Designing a minibinder against Mycena polyketide cyclase

This site on Mycena polyketide cyclase poses a problem of mixed chemistry: nonpolar and aromatic side chains lie among charged ones, and a binder must cover them without stranding polar groups away from water.

Target sequence: MSHTHSPCITASVLVEASPDVCFDFVRSGMKQTHWALGSMEREEVEPGLFCGTSLFTYNKLYIRIVAQPELRLVDYYTGTSPASLRFGTSTRVIDSSCVGEVAGNALIVMTTWRHSSTSDADWELKSHFWPTEIALIKARIEYEQRSPEQAVAAPQTSAESAA

Starting binder, 89 residues: MKFKEFKKKMKKEVKESDEYSEEEVEIGEEILDLMEMAFDLVEKVPDLKDEKKKILMFLHKRVFESQGDSEVGKFIKKKLEEEFFPDLN

Predicted complex (target, then binder):
Amino acid sequence: MSHTHSPCITASVLVEASPDVCFDFVRSGMKQTHWALGSMEREEVEPGLFCGTSLFTYNKLYIRIVAQPELRLVDYYTGTSPASLRFGTSTRVIDSSCVGEVAGNALIVMTTWRHSSTSDADWELKSHFWPTEIALIKARIEYEQRSPEQAVAAPQTSAESAA
Amino acid sequence: MKFKEFKKKMKKEVKESDEYSEEEVEIGEEILDLMEMAFDLVEKVPDLKDEKKKILMFLHKRVFESQGDSEVGKFIKKKLEEEFFPDLN
């Protein structure tokens, strides 16, 4: 399998929300708590720098988010410390009319690149998680569209049920 | 029962009920599709170190945070927890 799928994994999803709404969601480090399967207990430790706990290793993971609004492009730099961040993931949001879908809705395209130190097992795991994560992105954005008060609520870390 | 059987049962029950709007039926179907992805993910990843139940609960939380406060969402969550997570708090 080494040369057929090695360098990156890409997923895409159509979202019934505007490109600006989708871009604001994917650029938000705190909103990642709704969809990022590898990161628990997220907090912002400096402006634009976030820390969470890996579901798989239980180690701290740091994420710096760099957004370019004119392109609706978000780059994610990750590492085990603030001094060792590297580029690994990028998300682009475009108007869905570019693929013949509803104008004013969005297409989200999310790509992750394999680092040379990533084991085959970890890369295989990522390939299964990637489609699930982008499906959660769509689900959360569309939920917030129909429940606007949830768009500004702080993410919850517990499984508290509504009465 | 297996999740596919549960999904079919819930889809039928939600569609045949008078209690849910067309929007809620669609939300219920999205919830069931997302939970199917979660069950499939846990089954396909053998290196999850015997913590499959914890990982499935993590995915369950993400799904219901995003969809779970509708009446149909509450119904499906209750039935799903009764069937697959009897020890869940």

All structures here are models, and every effect on binding is computed from them rather than measured. Replacements are always in the binder, and each design is built on and compared with the best so far, the incumbent.

1. What do p.Lys49Val and p.Ser66Asp do? Loop residue Lys49 grazes target Phe56, while Ser66 in helix 3 rests on target Ala139 and Arg140. Prediction: The design scores below the starting binder. Val49 makes no lasting contact. Asp66 forms a salt bridge with target Arg140, but binder Glu65 loses its backbone hydrogen bond to that arginine, which may offset the gain.

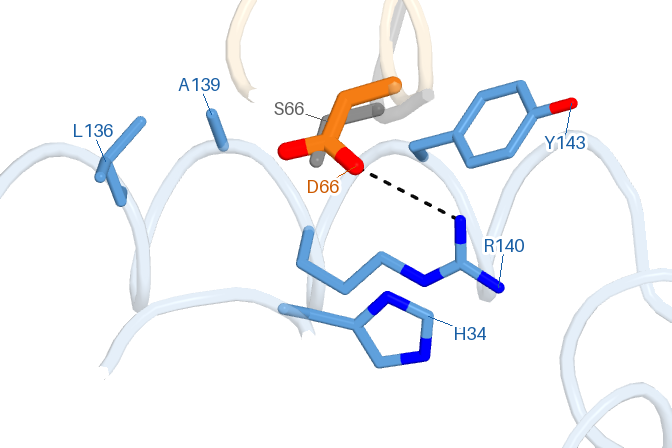
Replacement p.Ser66Asp near target Ala139 and Arg140, with the old side chain gray, the new orange and target residues blue. Each close-up shows one of several predicted models, with close polar atoms joined by dashes; a bond that most other predictions lack is treated as absent in the text.

2. How do p.Phe58Tyr and p.Asp69Gln fare? Phe58 in helix 3 covers target Leu37, Met40 and Leu55, and loop residue Asp69 hydrogen-bonds to target Tyr143. Prediction: The pair is computed to be roughly neutral, and the incumbent stays. The new tyrosine keeps the ring's contacts and hydrogen-bonds to target Ser39, while Gln69 loses the bond to target Tyr143. The changes may cancel.

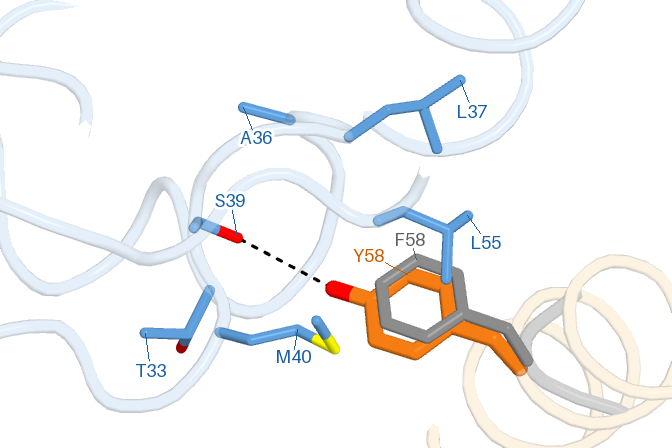
Replacement p.Phe58Tyr near target Leu37, Ser39, Met40 and Leu55.

3. What follows from p.Met37Phe and p.Lys44Ala in helix 2? Met37 touches target Pro131, Thr132 and Ala135, and Lys44 meets target His128. Prediction: The calculation disfavors the design. Both new residues keep the same partners, so the contacts leave this unexplained.

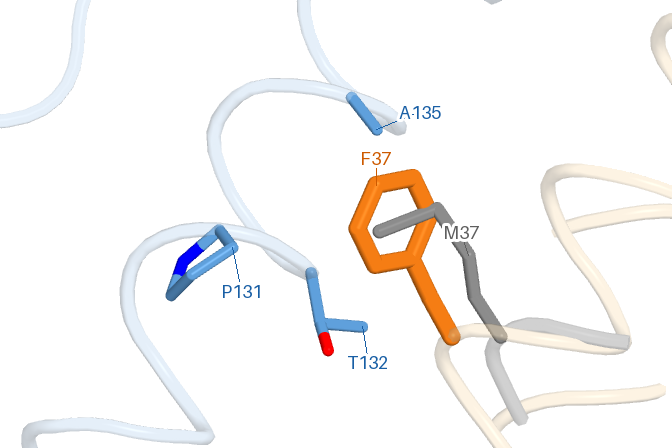
Replacement p.Met37Phe beside target Pro131, Thr132 and Ala135.

4. What about p.Leu41Trp with p.Val45Ala? Leu41 in helix 2 lies against target His128 and Phe129, and loop residue Val45 against target Leu125 and His128. Prediction: A far weaker binder is expected. The model cannot place it reliably, so new contacts are unknown. Tryptophan may be too bulky here, and alanine too small.

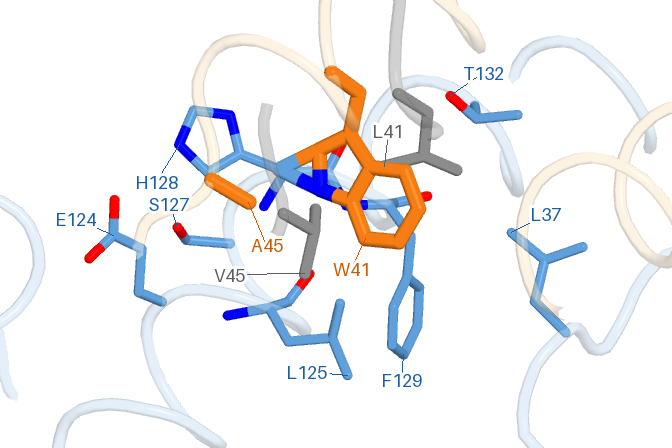
Replacements p.Leu41Trp and p.Val45Ala with target Leu125, His128 and Phe129.

5. What comes of p.Glu23Asn and p.Ile55Met? Glu23 in helix 2 brushes target Arg146, and Ile55 in helix 3 contacts target Leu55. Prediction: The pair is predicted to diminish binding. Asn23 has no stable partner, while Met55 additionally reaches target Phe56 and Phe129. Hydrogen bonds lost elsewhere, to target Tyr58 and Tyr143, may outweigh that packing.

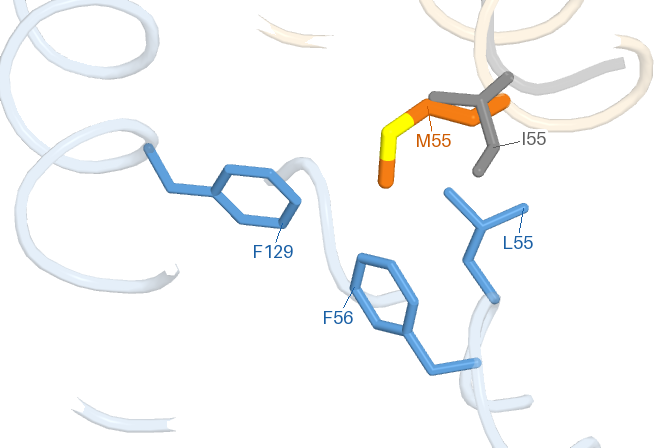
Replacement p.Ile55Met near target Leu55, Phe56 and Phe129.

6. How do p.Leu34Glu and p.Arg62Lys compare with the incumbent? Leu34 in helix 2 sits on target Ala135. Arg62 in helix 3 hydrogen-bonds to the backbone of target Thr33 and touches target His34 and Leu136. Prediction: The design scores far below it. Lys62 preserves those contacts, but Glu34 leaves target Ala135, and binder Met37 loses packing too. A carboxylate probably suits this nonpolar patch poorly, though neither replacement is tested alone.

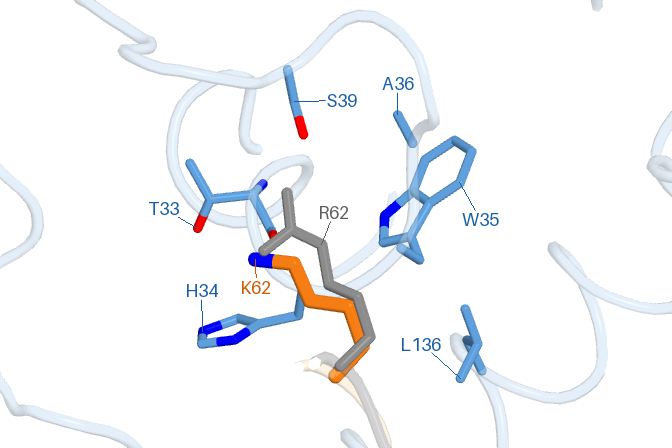
Replacement p.Arg62Lys beside target Thr33, His34 and Leu136.

7. What happens with p.Ile55Glu and p.Gln67Phe? Ile55 leans on target Leu55, and loop residue Gln67 hydrogen-bonds to target Arg146. Prediction: The calculation favors this design, which becomes the incumbent. Glu55 lies along target Leu55 and Phe56 and takes over binder Glu51's hydrogen bond to target Tyr58. Phe67 covers target Ala139. Glutamate's nonpolar stem and polar tip may suit its mixed surroundings, but either replacement could be responsible.

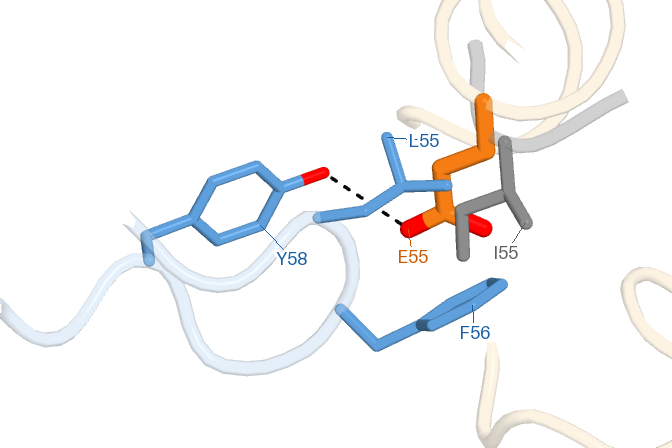
Replacement p.Ile55Glu with target Leu55, Phe56 and Tyr58.

8. What is the effect of p.Lys44Thr and p.Val45Tyr? Lys44 touches target His128, and Val45 now meets target Phe56 and Leu125. Prediction: The pair is predicted to be strongly deleterious. The binder shifts, Thr44 disengages, and Tyr45 hydrogen-bonds to target His128 instead of keeping valine's partners. The large ring may not fit the earlier arrangement.

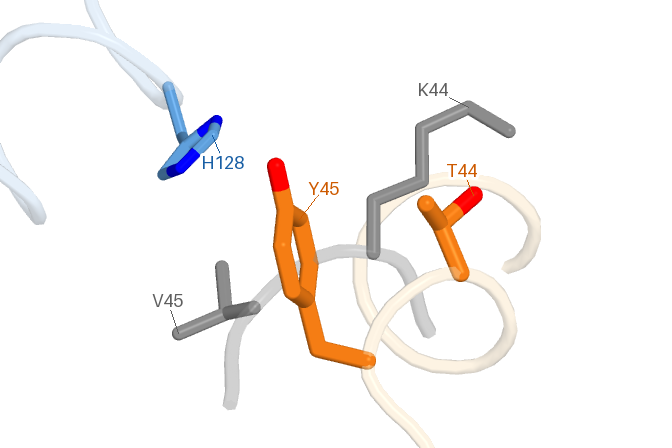
Replacements p.Val45Tyr and p.Lys44Thr near target His128, with the old binder overlaid on the new pose.

9. Where do p.Leu34Tyr and p.Phe67Ile lead? Leu34 contacts target Ala135, and Phe67 target Ala139. Prediction: Modelled binding diminishes sharply. Tyr34 spans both alanines, but Ile67 only skims the surface, and hydrogen bonds to target Tyr58 and His34 disappear. Added bulk at binder position 34 or poorer coverage at 67 could be the cause.

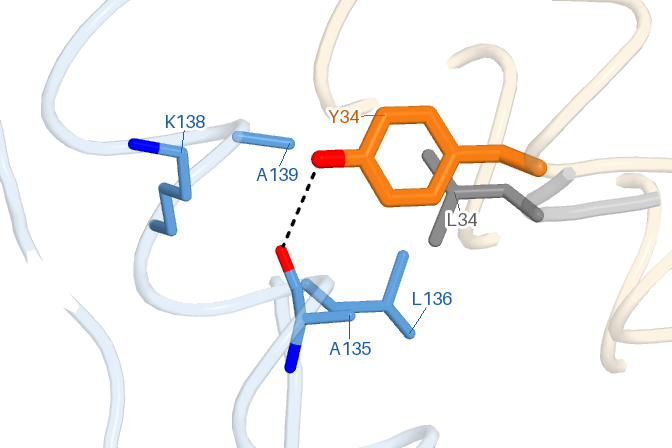
Replacement p.Leu34Tyr beside target Ala135 and Ala139.

10. What do p.Leu59Val and p.Ser66Pro do in helix 3? Leu59 touches target Leu55. Ser66 meets target Ala139, Arg140 and Tyr143, and its backbone hydrogen-bonds to target Arg146. Prediction: The calculation heavily disfavors them. Val59 switches to target Leu37, while target Arg140 loses both its packing with position 66 and its bond to binder Glu65. Proline, lacking an amide hydrogen, may distort the helix end.

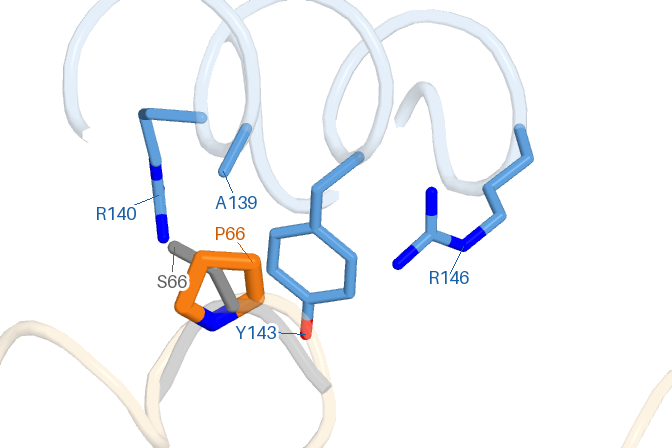
Replacement p.Ser66Pro near target Ala139, Arg140, Tyr143 and Arg146.

11. How does p.Ser66Asn fare with p.Gly73Ala? Ser66 has the same partners as before, and Gly73 in helix 4 has no lasting target contact. Prediction: A stronger binder is expected, and both replacements carry forward. Asn66 retains target Ala139, Arg140 and the backbone bond to Arg146, while Ala73 stays off the interface. No new contact explains the gain, although alanine may stabilize its helix.

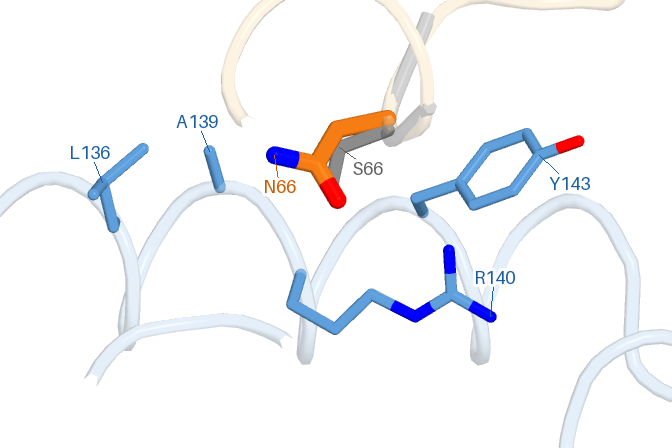
Replacement p.Ser66Asn with target Ala139, Arg140 and Tyr143.

12. What results from p.Leu34Trp and p.Arg62Gln? Leu34 rests on target Ala135, and Arg62 now hydrogen-bonds to target Ser39 and the target backbone at Thr33 and Ala36. Prediction: This design scores far below the incumbent. Trp34 spreads over target Thr132, Ala135 and Leu136, but Gln62 hardly reaches target Thr33 and His34. Losing arginine's hydrogen bonds plausibly matters, as may tryptophan's bulk.

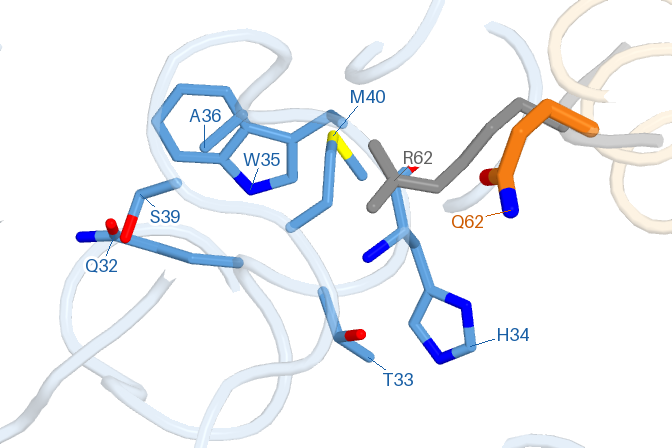
Replacement p.Arg62Gln near target Thr33, His34, Ala36 and Ser39.

13. What about p.Lys44Ile and p.Glu51Ser? Lys44 lies against target His128, while Glu51 in helix 3 no longer has a steady partner. Prediction: The pair is predicted to be beneficial and joins the incumbent. Ile44 contacts both Leu125 and His128 of the target, and Ser51 remains free. A branched hydrocarbon may suit this patch better than lysine, though its contribution is not isolated.

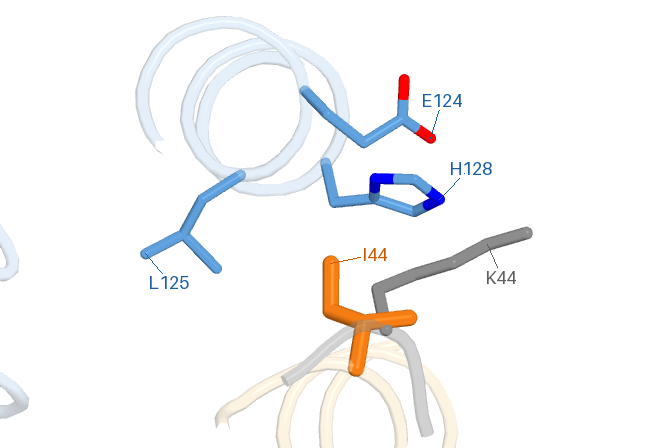
Replacement p.Lys44Ile beside target Glu124, Leu125 and His128.

14. What follows from p.Leu59Ala and p.Asn66Phe? Leu59 meets target Leu55, and Asn66 sits against target Ala139 and Arg140. Prediction: Binding is expected to be much weaker, and no dependable arrangement of the complex emerges. Alanine may leave a gap, or phenylalanine may crowd the target helix.

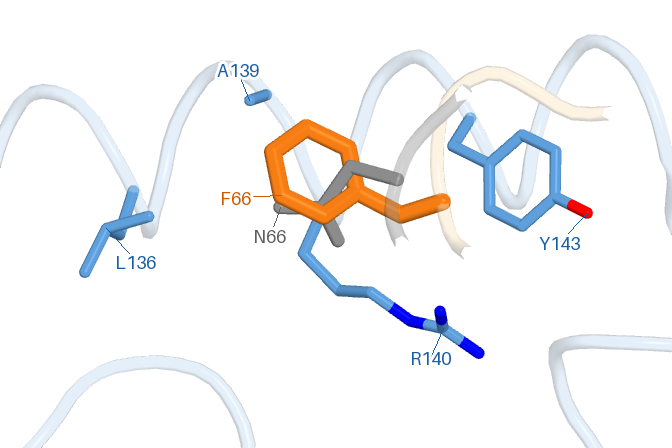
Replacement p.Asn66Phe, overlaid on the earlier pose, with target Ala139, Arg140 and Tyr143.

15. How do p.Phe39Leu and p.Arg62Glu perform? Phe39 in helix 2 lacks a regular target contact, while Arg62 engages target Thr33 and His34. Prediction: The calculation strongly disfavors the design. Leu39 stays out of contact, and Glu62 touches only target His34. Glutamate cannot donate arginine's hydrogen bond to the target backbone, a likely contributor.

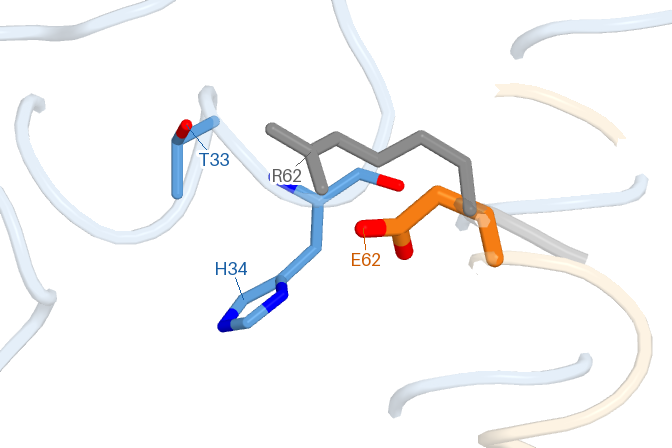
Replacement p.Arg62Glu near target Thr33 and His34.

16. What happens with p.Glu30Leu and p.Leu88Asp? Glu30 in helix 2 lies near the like-charged target Glu142, and loop residue Leu88 has no steady target partner. Prediction: The pair is computed to be highly deleterious. Neither new residue engages the target, yet the binder shifts, losing contacts with target Ala135, Phe56 and Arg146. The cause is unclear, though a disturbed binder fold is possible.

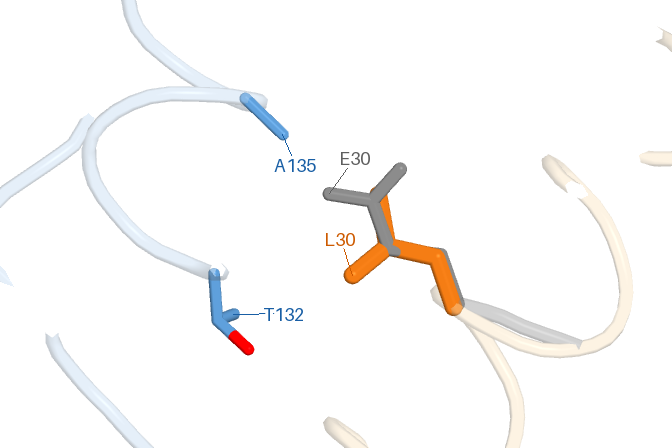
Replacement p.Glu30Leu with target Thr132 and Ala135, the old binder overlaid on the new pose.

The best overall is design 13, which scores far above the start in predicted binding. It carries p.Lys44Ile, p.Glu51Ser, p.Ile55Glu, p.Ser66Asn, p.Gln67Phe and p.Gly73Ala, and its interface is modelled with confidence.

Final sequence: MKFKEFKKKMKKEVKESDEYSEEEVEIGEEILDLMEMAFDLVEIVPDLKDSKKKELMFLHKRVFENFGDSEVAKFIKKKLEEEFFPDLN

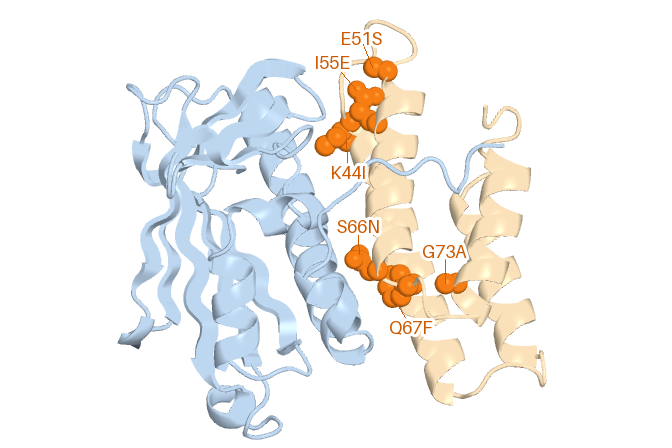
The final complex, with the target pale blue, the binder pale orange and side chains that differ from the start as orange spheres.

What does this target want from a binder? The predictions favor an interface carried by helices 2 and 3 and their adjoining loops. Medium-sized nonpolar side chains at binder positions 34 and 37 cover target Ala135, while those at 41, 44 and 45 meet target Phe56, Leu125, His128 and Phe129. An aromatic ring at binder position 58 and leucine at 59 cover target Leu55, and phenylalanine at 67 rests on target Ala139.

Among polar residues, the predictions favor glutamate at 55 to bond with target Tyr58, arginine at 62 to reach the backbone of target Thr33, and a compact, neutral side chain such as asparagine at 66. They disfavor designs that replace binder Arg62, shorten Leu59, put acids at 34 or 66, place proline at 66, or introduce aromatic rings at 34, 37, 41, 45 or 66. Because replacements come in pairs, each single-position preference remains an inference.